# Side-chain replacements in a minibinder against a DUF2188 domain-containing protein

The target is a DUF2188 domain-containing protein, or one domain of it.

Target sequence: MGLAEYMIVSEPDGWTVLHDGNAPHRYDTKEAAFEAAVAAASLAIRQGHEIHVSVPGRDAGNKTALGAKDSQGVQ

Starting minibinder, 90 residues: SNFMARKFISLIKTIIRFMKDLIAEGNLSKEAKLAIVTLIRTVIPLLKIIKGMPGLSKKVQKETEEVEQKFKNFVSMPEVQEIIKKYMNN

A model of the two together, with the target as the first chain:
Amino acid sequence: MGLAEYMIVSEPDGWTVLHDGNAPHRYDTKEAAFEAAVAAASLAIRQGHEIHVSVPGRDAGNKTALGAKDSQGVQ
Amino acid sequence: SNFMARKFISLIKTIIRFMKDLIAEGNLSKEAKLAIVTLIRTVIPLLKIIKGMPGLSKKVQKETEEVEQKFKNFVSMPEVQEIIKKYMNN
């Protein structure tokens, strides 16, 4: 039942990837954090784990449609 | 397996959505454009892994074709093509 979650988190001095309650690396941009999360998730899938990646402000189903994302409630 | 293929499909969808959202924000930094290039280079082998899996159901095969088409549509966008030309070849 191994679910590997990766959450992109904004912090005052940069961005992190929260995985299993740990965020061992700091990234200068959300893009760099997302790249790291994707690499980790890809490896976890190959090892047979379930994965979930989330990004703040652009998550499916939680975004107000203000011209950047028109689909609401989409998973 | 169908289970593993669907998880890769979900990851690819997330990657495409992230890239599309970056473009929709506008005022892309150089770092954001380089990230898009890196993510495009990441999606290509993920699609190859899925397409190389034996025994996928017709439903999963259709889901794979759909996400591949979404990726091709994204890459075909003029702004994305400009990013690829400028940054993928350095």

The site spans a target helix and the neighbouring strand. Its middle is hydrophobic (Phe34, Val38, Ala41, Ile45, Ile51, Val53 and Val55), with Lys30, Glu31 and Glu35 toward one end and Arg46 and Glu50 toward the other. The starting binder lays helix 1 along this surface, while helix 2 meets the end around target Glu31 and Glu35.

All structures and outcomes here are computed, so each change in binding is a prediction and not a measurement. Every candidate is built on the best design so far, the incumbent, and compared with it. Replacements are always in the binder.

## Phenylalanine 18 to methionine

Changing phenylalanine 18 to methionine is predicted to be severely damaging. In the incumbent, this helix 1 ring rests against target Lys30, Glu31, Phe34 and Val55. With methionine the binder cannot be placed reliably, suggesting that a flexible chain is a poor substitute for a broad aromatic face.

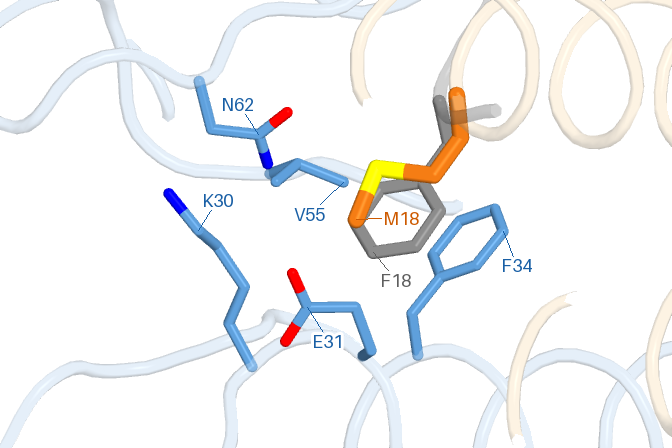
Phenylalanine 18 (gray) to methionine (orange), with target Lys30, Glu31, Phe34 and Val55 in blue. Only one of the repeated predictions is pictured each time, with dashes for its possible hydrogen bonds; a bond that most other predictions lack is treated as absent in the text.

## Leucine 11 to histidine

The candidate taking leucine 11 to histidine is predicted to bind far more weakly. Leu11 reaches from helix 1 toward target Ala41, Ser42, Ile45 and Ile51, and no dependable arrangement emerges with histidine. A polar ring probably suits this largely nonpolar patch badly.

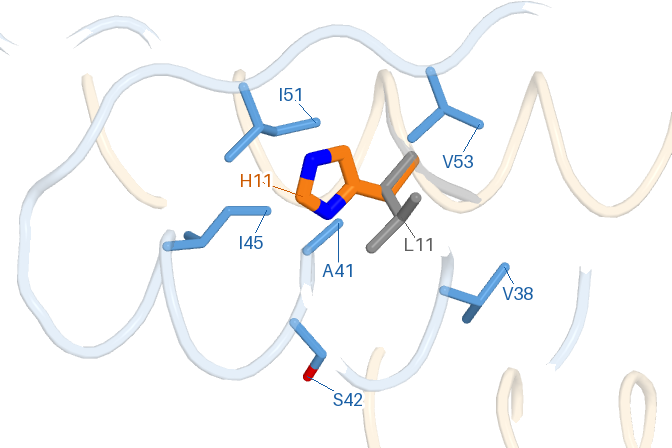
Leucine 11 to histidine, overlaid on the earlier pose, with target Ala41, Ser42, Ile45 and Ile51.

## Serine 10 to lysine and alanine 35 to serine

Together, serine 10 to lysine and alanine 35 to serine are predicted to be strongly advantageous, and both enter the incumbent. On helix 1, Ser10 has no lasting partner, whereas the longer Lys10 hydrogen-bonds to the backbone of target Ile51. On helix 2, Ser35 keeps alanine's contact with target Glu31 and adds a hydrogen bond to target Glu35. Binder Met4, Lys7 and Leu11 also gain contacts with target Arg46, His49 and Val38, respectively. Either hydrogen bond may help, but neither replacement is tested alone.

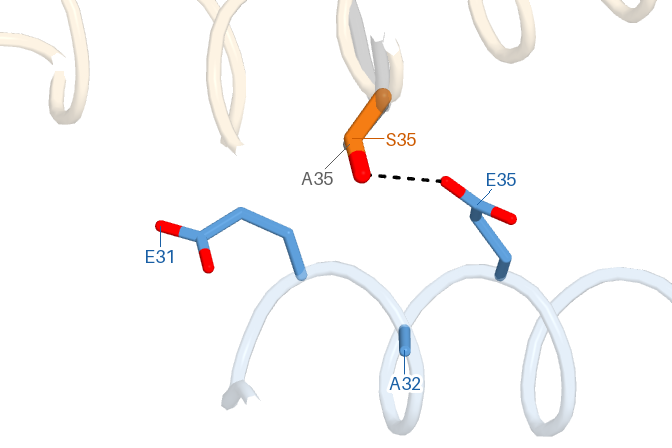
Alanine 35 to serine, with target Glu31, Ala32 and Glu35.

## Leucine 39 to valine

Predicted binding is much weaker after shortening leucine 39 to valine. Leu39 extends from helix 2 to target Phe34 and Glu35, while the valine candidate finds no convincing placement. Valine may fall short of the target, and its β-branching is less favorable in a helix.

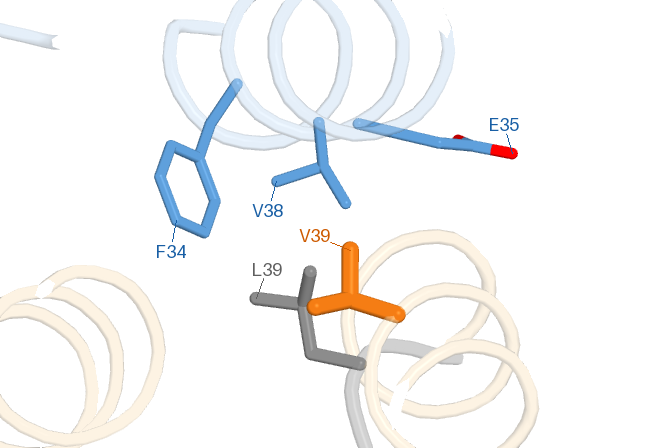
Leucine 39 to valine, with target Phe34, Glu35 and Val38.

## Leucine 46 to proline and lysine 70 to tyrosine

Combining leucine 46 to proline with lysine 70 to tyrosine is predicted to be damaging. Binder Leu46 only grazes target Ser42, and neither Pro46 nor either residue at position 70, in helix 3, holds a contact. Binder Phe8 also loses target Arg46. Proline may distort helix 2, though the two effects cannot be separated.

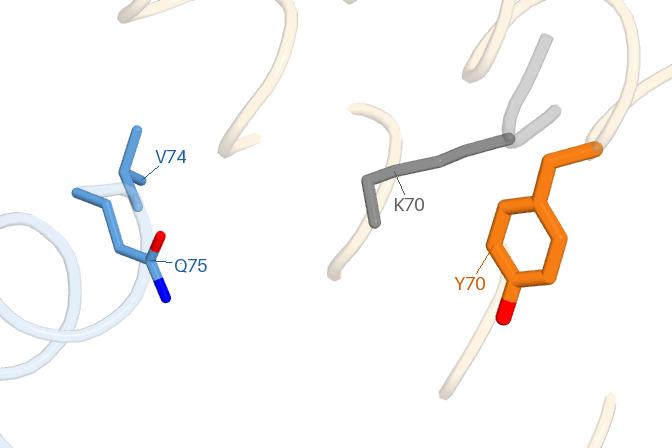
Lysine 70 to tyrosine, with target Val74 and Gln75.

## Threonine 14 to phenylalanine and phenylalanine 18 to asparagine

With threonine 14 to phenylalanine and phenylalanine 18 to asparagine, the binder is predicted to bind far more weakly. Thr14 normally lies against target Phe34 and Val53, one turn from binder Phe18. The candidate has no trustworthy bound structure, which could reflect crowding at 14, loss of the ring at 18, or both.

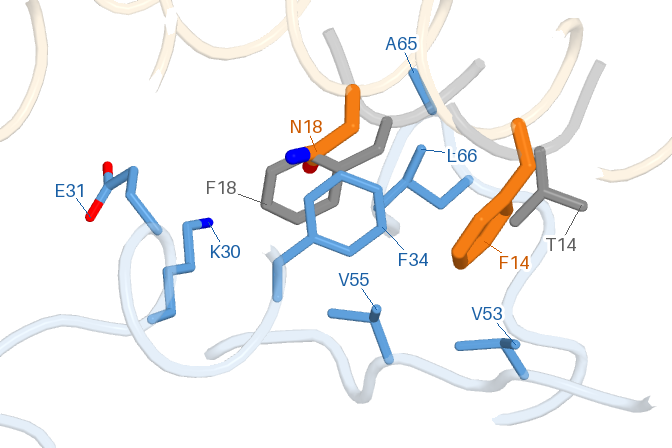
Threonine 14 to phenylalanine and phenylalanine 18 to asparagine, with target Phe34, Val53 and Val55.

## Arginine 17 to isoleucine

Arginine 17 to isoleucine is predicted to be tolerated, without displacing the incumbent. Neither side chain engages the target consistently from this helix 1 position. Binder Met4 loses its contact with target Arg46 at no apparent cost.

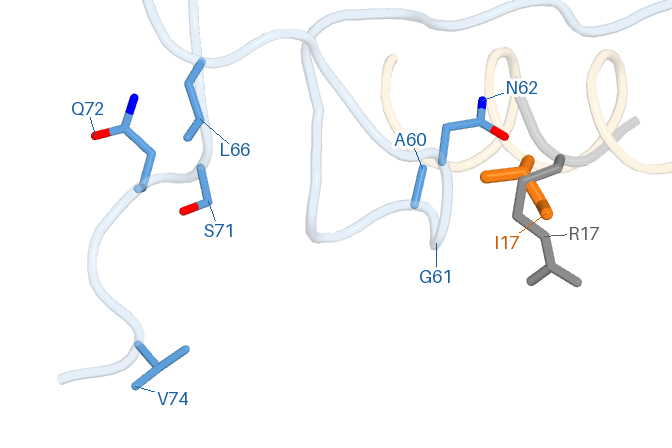
Arginine 17 to isoleucine, with target Asn62, Leu66 and Gln72.

## Phenylalanine 8 to leucine and glutamate 31 to histidine

The pairing of phenylalanine 8 to leucine and glutamate 31 to histidine is predicted to be very damaging. On helix 1, Leu8 keeps target Ile45 but loses Arg46. On helix 2, position 31 trades a faint contact with target Thr29 for one with target Glu31. Although helix 2 gains some packing, binder Lys7 and Lys10 lose their hydrogen bonds to the target backbone. Those losses may matter, but cannot be assigned to either replacement.

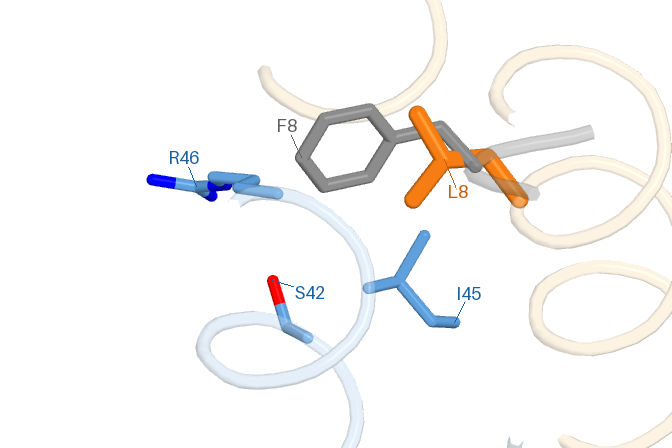
Phenylalanine 8 to leucine, with target Ser42, Ile45 and Arg46.

## Phenylalanine 8 to tyrosine

Changing phenylalanine 8 to tyrosine gives a candidate predicted to bind more tightly, and it becomes the incumbent. The ring stays on target Ile45 but leaves Arg46, and binder Met4 moves from target Arg46 to Ile45. The added hydroxyl shows no hydrogen bond to the target, so the contacts do not clearly explain the gain.

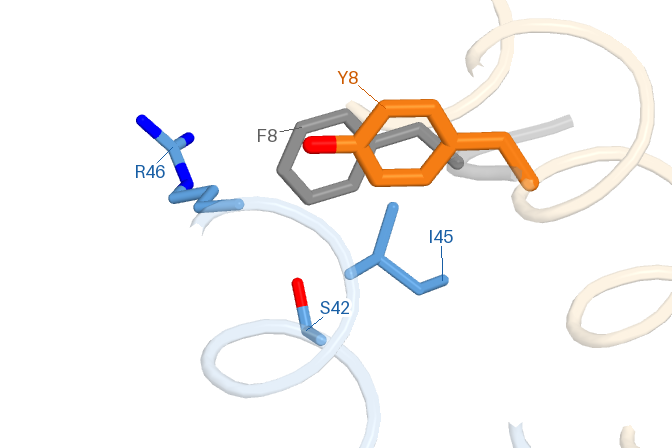
Phenylalanine 8 to tyrosine, with target Ser42, Ile45 and Arg46.

## Tyrosine 8 to isoleucine

Tyrosine 8 to isoleucine is predicted to weaken binding greatly. Ile8 still meets target Ile45, but the binder shifts. Its Lys7 loses target Ile45, His49 and the hydrogen bond to Gly48, while its Met4 and Thr42 pick up target Gly48 and Val38. An aromatic ring at 8 may seat this end of helix 1 better than a branched aliphatic group.

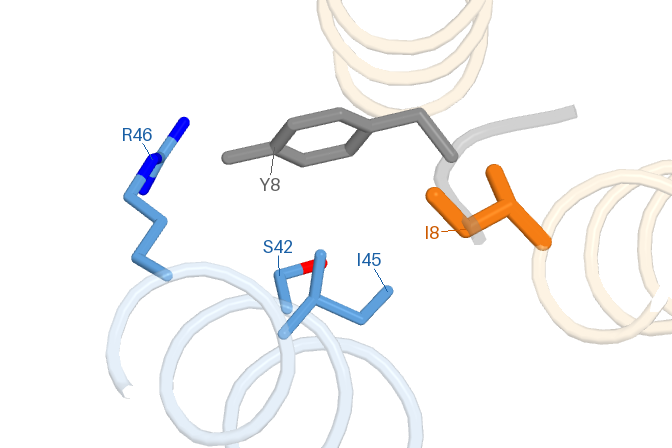
Tyrosine 8 to isoleucine, with target Ser42, Ile45 and Arg46.

## Arginine 17 to asparagine

Predicted binding is essentially unchanged by arginine 17 to asparagine, so the incumbent stays. Arg17 now touches target Leu66 and the shorter asparagine does not, which suggests that this contact is dispensable.

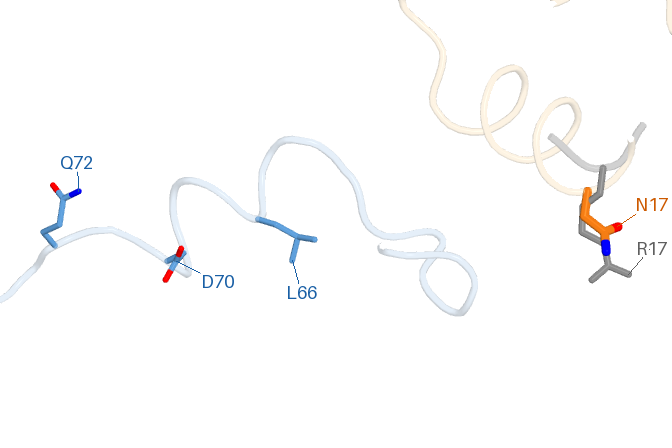
Arginine 17 to asparagine, with target Leu66, Asp70 and Gln72.

## Lysine 7 to leucine

The lysine 7 to leucine candidate is predicted to bind more weakly. Lys7 lies against target Ile45 and His49 and donates a hydrogen bond to the Gly48 backbone. Leucine contacts target Ile45 and Glu50, but its side chain has no donor. That loss seems to outweigh new packing between binder Phe3 and target Glu50 and a salt bridge from binder Glu25 to target Arg58.

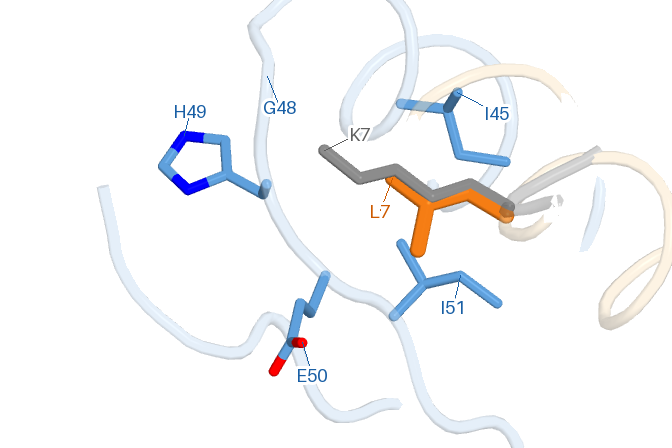
Lysine 7 to leucine, with target Ile45, Gly48, His49 and Glu50.

## Lysine 20 to serine

Lysine 20 to serine is predicted to be tolerated, and is not carried forward. Neither residue has a persistent target partner at this helix 1 position, consistent with the neutral result.

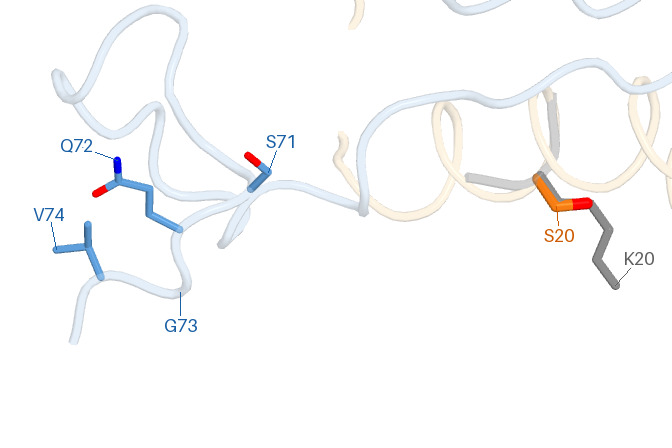
Lysine 20 to serine, with target Ser71, Gln72 and Val74.

## Aspartate 21 to proline and alanine 32 to leucine

Much weaker binding is predicted for aspartate 21 to proline together with alanine 32 to leucine. Position 21 only brushes the target, at Leu66 before and Arg58 after, and position 32 stays against target Glu31. The binder shifts, however, and its Glu25 loses a salt bridge to target Lys30. Proline may bend helix 1, or the larger leucine may push helix 2 away.

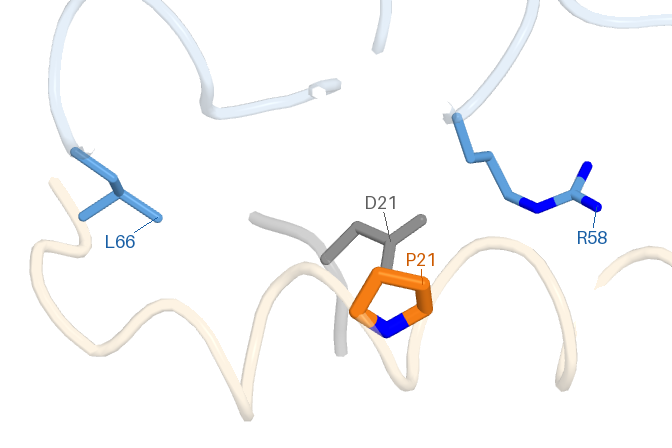
Aspartate 21 to proline, with target Arg58 and Leu66.

## Lysine 7 to leucine and glutamate 25 to tyrosine

Lysine 7 to leucine combined with glutamate 25 to tyrosine is predicted to be damaging. Leu7 again gives up the hydrogen bond to target Gly48, and the uncharged Tyr25 forfeits the salt bridge to target Lys30. The binder moves, and its Phe3 meets target Glu50. Since Leu7 alone is also unfavorable, the cost of Tyr25 is unclear.

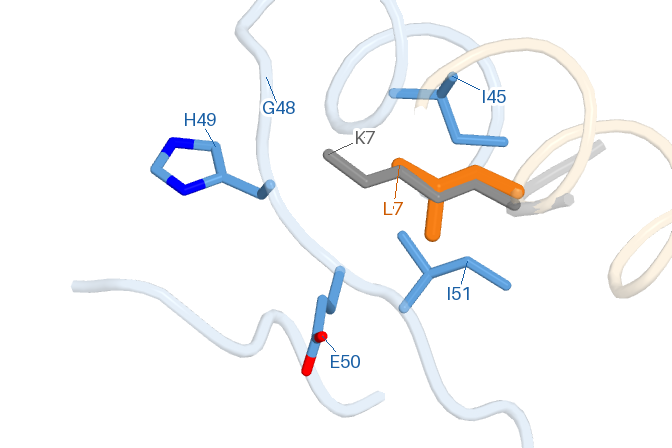
Lysine 7 to leucine, with target Ile45, Gly48, His49 and Glu50.

## Phenylalanine 18 to tyrosine

On changing phenylalanine 18 to tyrosine, the binder is predicted to bind more weakly. The ring keeps target Phe34 and Val55 but loses Lys30 and Glu31. Binder Leu22 also parts from target Glu31, and binder Glu25 from target Lys30. There may be too little room here for the hydroxyl.

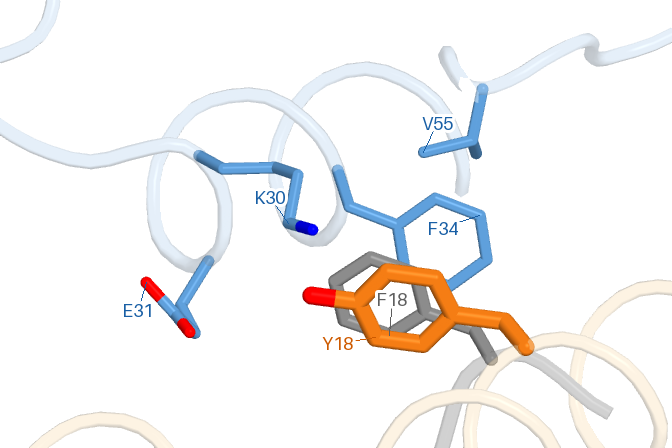
Phenylalanine 18 to tyrosine, with target Lys30, Glu31, Phe34 and Val55.

## Lysine 7 to glutamine

Lysine 7 to glutamine is predicted to be advantageous, and joins the incumbent. Gln7 keeps target Ile45, exchanges His49 for Glu50, and hydrogen-bonds to the backbone of Ile51 in place of Gly48. In the shifted complex, binder Phe3 meets target His49 and Glu50, and binder Lys10 forms a salt bridge with Glu50. Leucine packs similarly at 7 but fares worse, so the amide's hydrogen bond plausibly contributes.

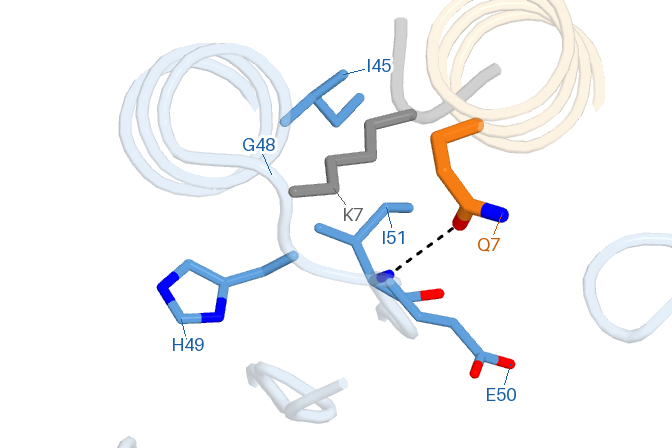
Lysine 7 to glutamine, with target Ile45, Gly48, Glu50 and Ile51.

## Lysine 59 to glutamate

The charge reversal of lysine 59 to glutamate is predicted to be tolerated, leaving the incumbent in place. This helix 3 position makes no sustained target contact with either charge.

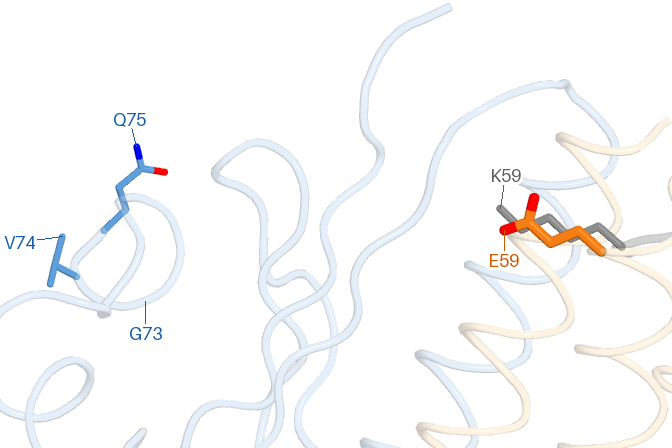
Lysine 59 to glutamate, with target Gly73, Val74 and Gln75.

## The overall best design and what the target favors

The best design carries lysine 7 to glutamine, phenylalanine 8 to tyrosine, serine 10 to lysine and alanine 35 to serine. It is predicted to bind far more tightly than the start, with a confidently modelled interface.

Final sequence: SNFMARQYIKLIKTIIRFMKDLIAEGNLSKEAKLSIVTLIRTVIPLLKIIKGMPGLSKKVQKETEEVEQKFKNFVSMPEVQEIIKKYMNN

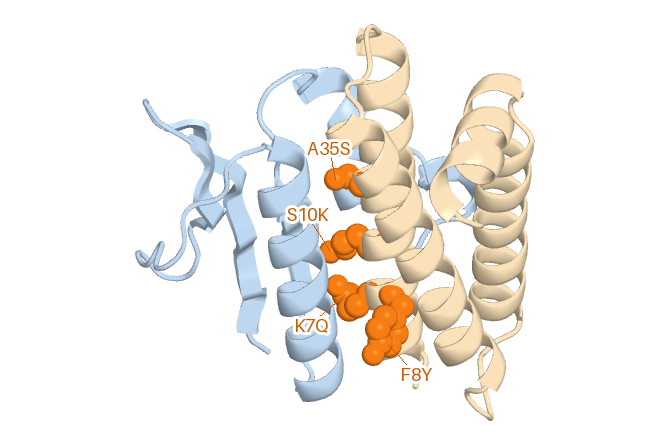
The final complex, with the target pale blue, the binder pale orange and side chains that differ from the start as orange spheres.

The predictions favor a hydrophobic centre built on binder Leu11, Phe18 and Leu39, accompanied by Thr14 and Ile15, covering the target from Phe34 to Ile45. Shape appears to matter as well as hydrophobicity: phenylalanine outperforms methionine and tyrosine at 18, and leucine outperforms valine at 39. Against target Ile45, position 8 does best with an aromatic ring, preferably tyrosine.

Around that centre, the predictions favor hydrogen-bonding side chains. Binder Gln7 and Lys10 reach the target strand backbone at Ile51, and binder Ser35 reaches target Glu35, though Lys10 and Ser35 are supported only as a pair. Binder Glu25 complements target Lys30, but its separate value is untested.

The predictions argue against histidine at 11, leucine at 7 and isoleucine at 8 and, less certainly, against proline in either contacting helix. The replacements tried at binder positions 17, 20 and 59 make little predicted difference.